Designing a minibinder against a TerB family protein

The site on this target, a TerB family tellurite resistance protein from unclassified Sorangiineae, posed a problem of mixed chemistry. Its helices and loops set leucines, valine and alanines among acidic, basic and neutral polar groups. A binder had to cover nonpolar surface without stripping water from polar groups and leaving them unpaired.

Target sequence: MKGEALIRETVETVCELFERGDYNPTAIIDLGVLVANADGTIDDDEVEALRLIFGRLLRTQLDVDLVSPLIVASREVIDAAGVGSRLRLIAEILKDCDAVEEGVIVALGIAYSSEGFSASERTLIGSLAQACNLPSSRLEELIETVRLAVEAP

The starting binder, 93 residues long: MRRFVRKALEKFLEALRSPDKSKEIVSNAVLMFYIASEADLLKILPAIKDVDTDEFIEAIEARVKKIFEKMSEEQREEFREMLREIFEEEKEE

Predicted starting complex, target first:
């Protein structure tokens, strides 16, 4: 996974913040699925990124056979709630945990795992940031931070 | 993470380590974990109300019901037992 050190450290921080707030990890699982599926498909690079992130969230080594059932379960919940409503719920949880920037960094890590940071992914992450009340100047700083981490190796 | 969600996660992880694991067993354990997680979120966040939360909750309940119908009777009973345990804990509070 590109930018793995940054993303790994950020996911660990999210886990700690969610445990302190007594939240289960499904908000971050759903965020990952929303970003990966923003273009309507999830490619192999995105599946690998989700596998690594979900394994850290669940504190287990995931093989690929586990990632697909998690994606399916998340998509069923997202479909029932609607993308906009689910994104707003995720944003409220991130704000309550004081994990807004960390959540955005994880989302960006997934977006950069495939070729290009697509317009659909940019729009989704922009909507998340807006729902989190994250200023657009700060979002641009976070985008640059993740871009540099991904391009470093 | 509430105790019943942790229990559902543990059963999911146990299914992974089982030498008899099948895609059906793993998928049903994941669905149980997600249903438990949704119940946990609905109980913890009743005040997320800048939208019509009743419509939101009804949509989630309808979807959870469809997922629940795909579960085996054994998995349904496990989920019911986890819910009873939570209600008994809340009565003691």
């Amino acid at each position: 996974m590109k930018g793995e050190a940054l993303i790994r450290e950020t996911v660990e921080t999210v886990c700690e913040l969610f445990e302190r707030g007594d939240y289960n990890p499904t908000a971050i699982i759903d965020l990952g699925v929303l970003v990966a599926n923003a273009d309507g498909t999830i490619d192999d690079d995105e599946v690998e990124a989700l596998r690594l992130i979900f394994g850290r969230l669940l504190r287990t080594q995931l093989d690929v056979d586990l990632v697909s059932p998690l994606i399916v379960a998340s998509r069923e919940v997202i479909d029932a709630a609607g993308v906009g409503s689910r994104l707003r719920l995720i944003a409220e949880i991130l704000k309550d945990c004081d994990a807004v920037e960390e959540g955005v960094i994880v989302a960006l890590g997934i977006a950069y795992s495939s070729e290009g940071f697509s317009a659909s992914e940019r729009t989704l992450i922009g909507s998340l940031a807006q729902a989190c009340n994250l200023p657009s100047s700060r979002l641009e700083e976070l985008i640059e931070t993740v871009r540099l981490a991904v391009e470093a190796p | 993470m509430r105790r019943f969600v942790r229990k559902a996660l543990e059963k999911f992880l146990e299914a992974l380590r089982s030498p008899d694991k099948s895609k059906e067993i793993v998928s049903n354990a994941v669905l149980m974990f997600y249903i438990a997680s949704e119940a946990d979120l609905l109980k913890i966040l009743p005040a997320i109300k800048d939208v019509d939360t009743d419509e939101f909750i009804e949509a989630i309940e309808a979807r959870v019901k469809k997922i629940f119908e795909k579960m085996s009777e054994e998995q349904r009973e496990e989920f019911r037992e986890m819910l009873r345990e939570i209600f008994e804990e809340e009565k003691e509070e």

All structures and binding outcomes here came from computational prediction, and none was measured. Each variant was made from the best design so far, called the reference, and compared with it. Edited residues always belong to the binder.

1. Y34E+E38D+V51M. Y34, on helix 2, lay against target T26, I29, A73, S74 and V77 and hydrogen-bonded to target D30. E38 formed a salt bridge with target R86, while loop residue V51 had no steady partner. The variant was predicted to bind far worse and could not be placed reliably. Trading an aromatic ring for a carboxylate beside target D30 probably cost packing and added repulsion.

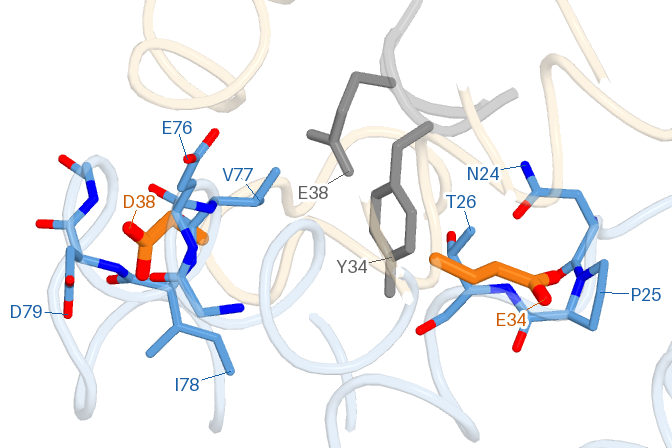
Y34E and E38D laid onto the reference pose near target T26 and V77, with old side chains gray, new ones orange and target residues blue. The close-ups each come from a single predicted structure, whose polar contacts are dashed; the description keeps to bonds found in a majority of the models.

2. L13V+E38Q+I67T. L13, on helix 1, touched target T60, E38 paired with target R86, and I67, on helix 3, grazed target E76. This combination was computed to be unfavorable. Its pose was uncertain, but smaller side chains at 13 and 67 may have loosened the packing.

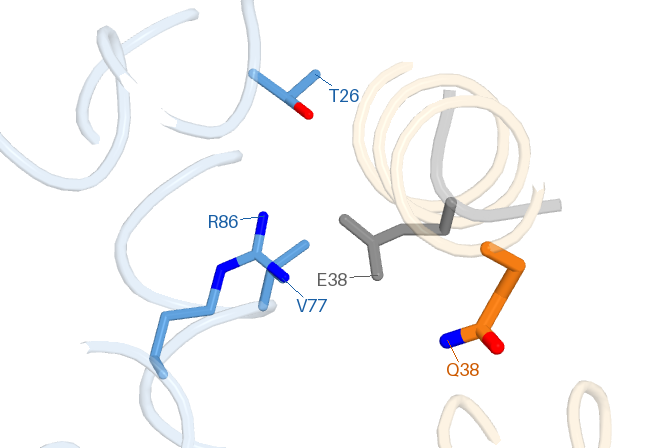
E38Q with target T26, V77 and R86.

3. Y34W+D40Q+I60W. On helix 2, Y34 hydrogen-bonded to target D30 and D40 to target N24; I60, on helix 3, made no lasting contact. Predicted binding was far worse, and no dependable pose emerged. Tryptophan is bulkier than tyrosine and lacks its hydroxyl, so it may have fitted poorly at 34, though the other edits could share the blame.

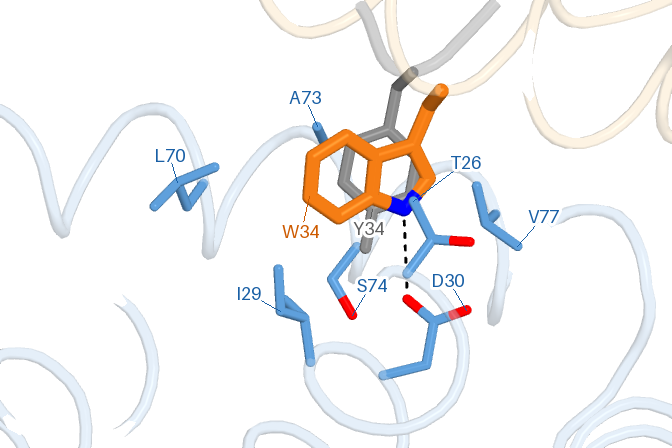
Y34W among target T26, I29, D30, S74 and V77.

4. V26L+S37E+F56L. On helix 2, V26 brushed target L66 and P69, and S37 rested on target T26. F56, on helix 3, lightly touched target A81 and L89. The edits were computed to be strongly unfavorable, leaving the new contacts unresolved. A long, acidic side chain at 37 plausibly crowded target T26 and approached the negative charge of target D30.

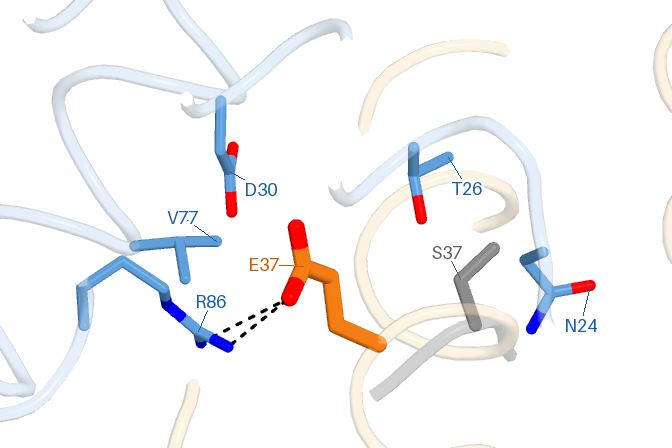
S37E with target N24, T26 and D30.

5. F12Y+L16Y+F33N. F12 and L16, on helix 1, met target L70 and L66 respectively, while F33, on helix 2, covered target P25, T26 and L58. The variant was predicted to bind much worse and had no convincing placement. Each edit made a nonpolar contact residue more polar, which likely made burial less rewarding.

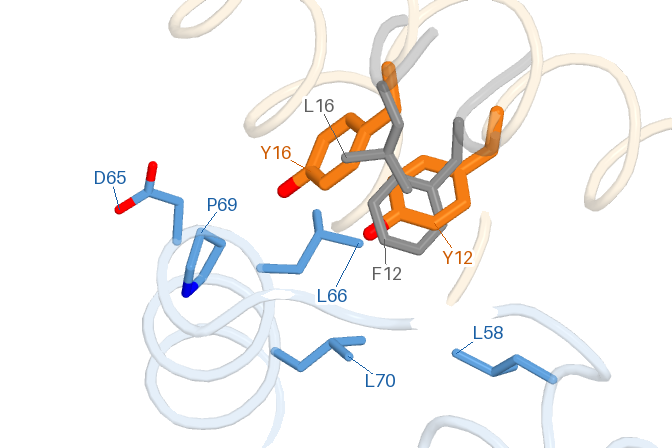
L16Y and F12Y laid onto the reference pose beside target L58, L66 and L70.

6. M1I+Y34N+F56L. M1 touched target N24 and made a backbone hydrogen bond to target D22. Y34 spanned the patch around target D30, and F56 skimmed target A81 and L89. The computed effect was highly unfavorable, with no trustworthy pose. Asparagine can form hydrogen bonds, but it was probably too short to replace tyrosine's reach and surface.

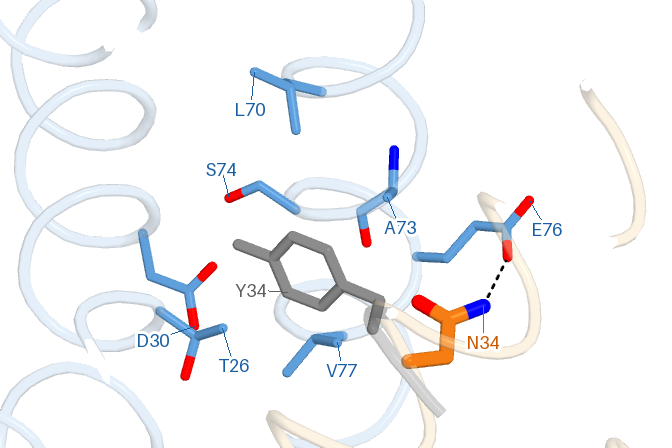
Y34N with target T26, D30, S74 and V77.

7. V30Y+S37T+R63V. V30, on helix 2, contacted target P69 and L70, and S37 met target T26. R63, on helix 3, lay against target A80 and formed a salt bridge with target E76. Predicted to bind far better, this variant became the reference. In a shifted pose, Y30 covered target L70 and A73 and hydrogen-bonded to target S74, T37 hydrogen-bonded to target T26, and V63 settled against target V77 and A81. Binder E55 gained a salt bridge to target R88, while M1 largely let go. Better nonpolar matching at 30 and 63 may have helped, although no edit was tested alone.

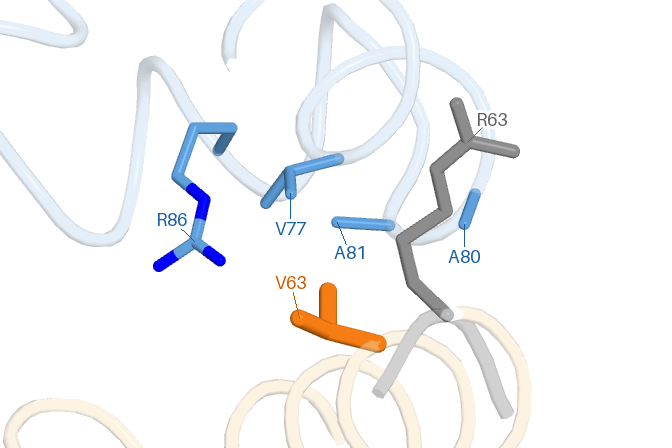
R63V near target V77, A80 and A81, with the old binder laid onto the new pose.

8. Y34W+L45F+E55F. Y34 still bonded to target D30, L45 on helix 2 just reached target L89, and E55 on helix 3 met target S85 and R88. Binding was predicted to be far worse, and the geometry was unclear. Tryptophan again may have been a misfit at 34, and phenylalanine at 55 could not keep the salt bridge.

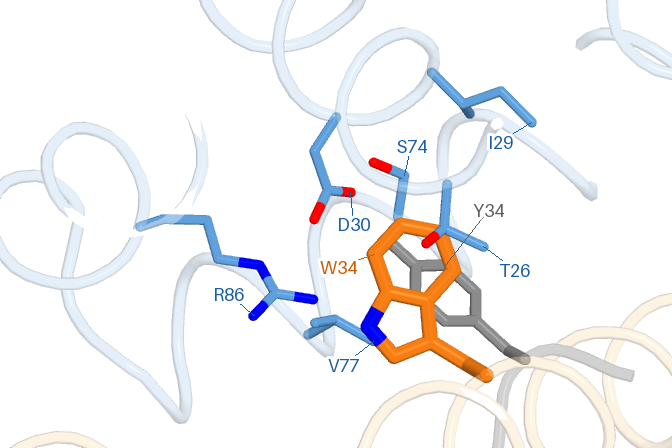
Y34W with target D30, S74, V77 and R86.

9. L16K+D40V+I44R. L16 leaned on target L62, D40 hydrogen-bonded to target N24, and I44, on helix 2, touched target Y23. Together the edits were computed to be very unfavorable, and no reliable complex resulted. Bringing charges into nonpolar contacts was a likely cost, since charged groups resist losing their water.

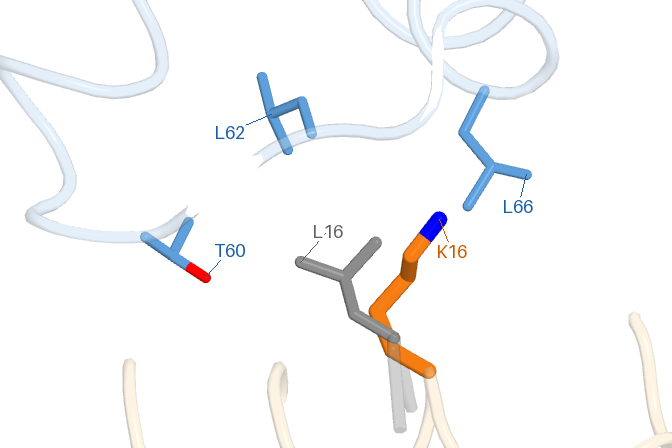
L16K laid onto the reference pose beside target T60, L62 and L66.

10. M1H+T37K+K70T. M1 grazed target N24, T37 sat against target N24 and T26, and K70, on helix 3, paired with target E76. The prediction was for much worse binding, without a settled pose. Lysine may have been too long for position 37, and threonine at 70 gave up the charge that complemented target E76.

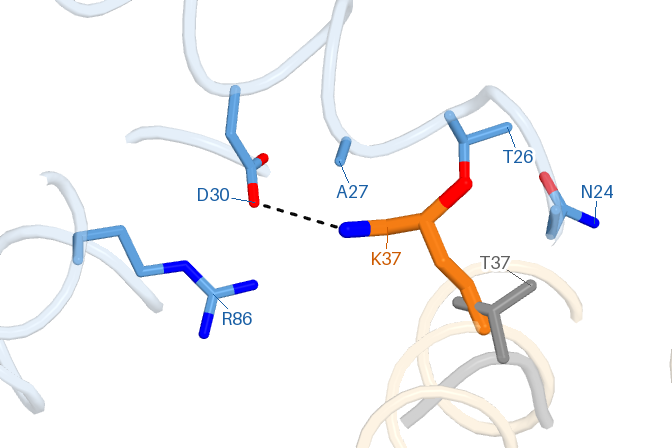
T37K with target N24, T26, D30 and R86.

11. L13Y+V51N+K70H. L13 contacted target T60, V51 touched target E92, and K70 held its salt bridge to target E76. This variant was predicted to bind far worse. Y13 met target L58 instead, N51 found no steady partner, and H70 touched target E76 without the ion pair. Binder Y30 and T37 also lost their hydrogen bonds to target S74 and T26. These losses apparently outweighed new contacts from binder K43 to target D22 and Y23.

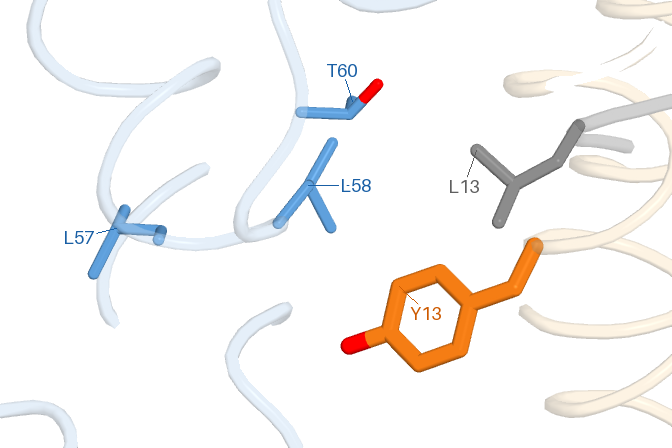
L13Y with target L57, L58 and T60.

12. V5Q+A59Q+K66I. V5, on helix 1, touched target N24, while A59 and K66, on helix 3, met target A81 and A80 respectively. The edits were computed to be favorable and were carried forward. Q5 hydrogen-bonded to target N24, and I66 stayed against target A80. Q59 extended across target A81, S85, R86 and L89, bonding to the backbone of S85. Binder R6 also gained a salt bridge to target D22. Glutamine's reach and amide group probably suited these partly polar surroundings.

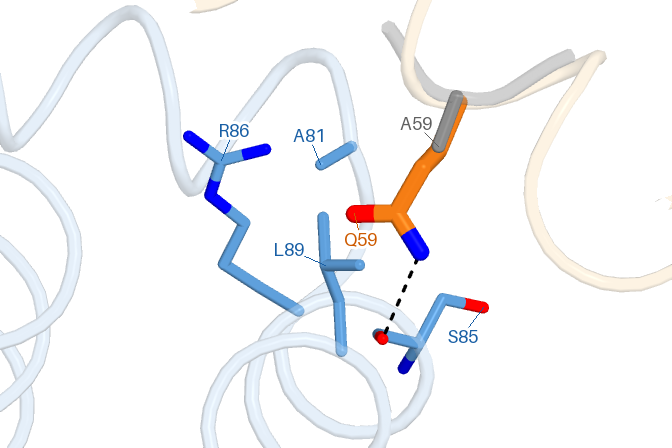
A59Q with target A81, S85, R86 and L89.

13. R6S+R17P+E38F. On helix 1, R6 paired with target D22 and R17 hydrogen-bonded to the backbone of target R59. E38 paired with target R86 but also sat near the like charge of target D30. Predicted binding was about the same, so the reference stayed. None of the new side chains kept a steady contact, and the pose shifted, bringing binder Y30 onto target P69 and binder F33 onto target I29 and L70. That packing, or relief from charge repulsion, may have offset the lost polar contacts.

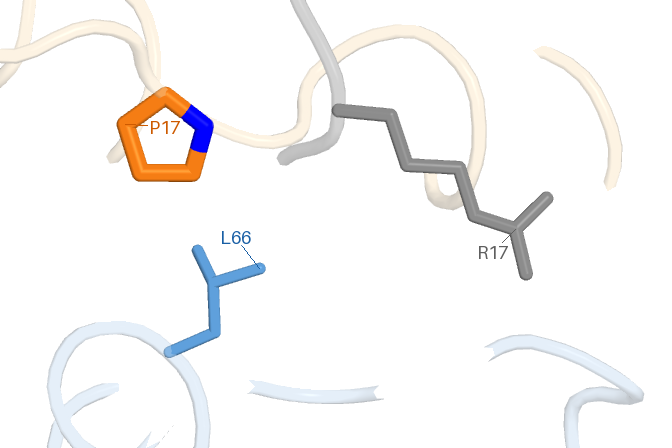
R17P near target L66, with the old binder laid onto the new pose.

14. T37G+I44N+M71L. T37 lay against target T26 and hydrogen-bonded to target N24, I44 touched target Y23, and loop residue M71 had no regular partner. The variant was predicted to bind better and became the reference. G37 only brushed target N24, and neither N44 nor L71 made steady contact. Elsewhere, binder L13, L16 and K23 gained contacts with target T60, L66 and P69 respectively, while binder Q5 lost backbone hydrogen bonds with target N24. The edited residues' own contacts did not explain the gain; perhaps glycine let the binder seat differently.

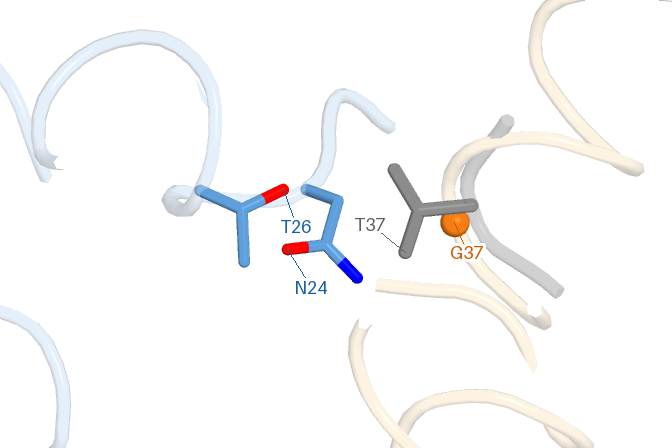
T37G with target N24 and T26.

15. F33Q+D40Y+K70E. F33 covered target N24, P25, T26 and L58, D40 grazed target D22, and K70 paired with target E76. The set was computed to be strongly unfavorable, and its placement was uncertain. Losing the aromatic ring and pointing a negative charge toward target E76 were both plausible causes.

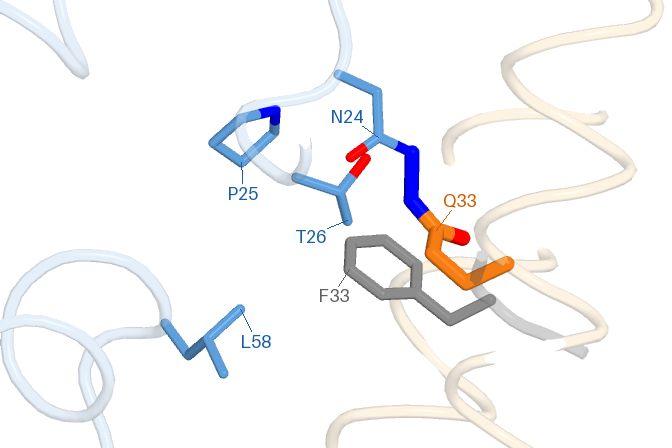
F33Q with target N24, P25, T26 and L58.

The best design overall was variant 14, predicted to bind far better than the start and with a confidently modelled interface. It carried V5Q+V30Y+S37G+I44N+A59Q+R63V+K66I+M71L.

Final sequence: MRRFQRKALEKFLEALRSPDKSKEIVSNAYLMFYIAGEADLLKNLPAIKDVDTDEFIEQIEAVVKIIFEKLSEEQREEFREMLREIFEEEKEE

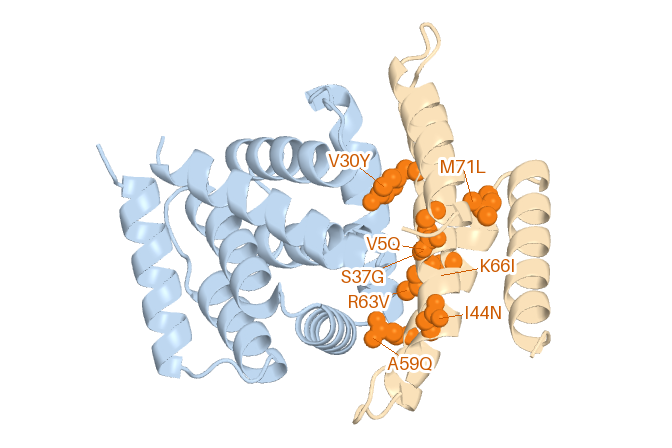
The whole final complex, with the target pale blue, the binder pale orange and side chains that differ from the start as orange spheres.

Because edits came in groups, the preferences at single positions remain inferences. The predictions favored an aromatic center on binder helix 2: Y30 over target L70 and A73, F33 over target P25 and L58, and Y34 against target V77 with a hydrogen bond to target D30. Nearby, binder position 37 did best with a small residue. On helix 1, the favored designs kept nonpolar F12, L13 and L16 against target L70, T60, L62 and L66.

On helix 3, the predictions favored nonpolar V63 and I66 facing target V77 and A80, flanked by polar partners: binder Q59 for target S85 and R86, binder E55 for target R88, and binder K70 for target E76. The salt bridges from binder R6, E38 and R63 appeared dispensable when other contacts formed.

The predictions argued against replacing binder Y34, even with another aromatic, and against polar replacements for F33, long charged residues at 37, bulkier or charged residues at 16, and loss of the lysine at 70.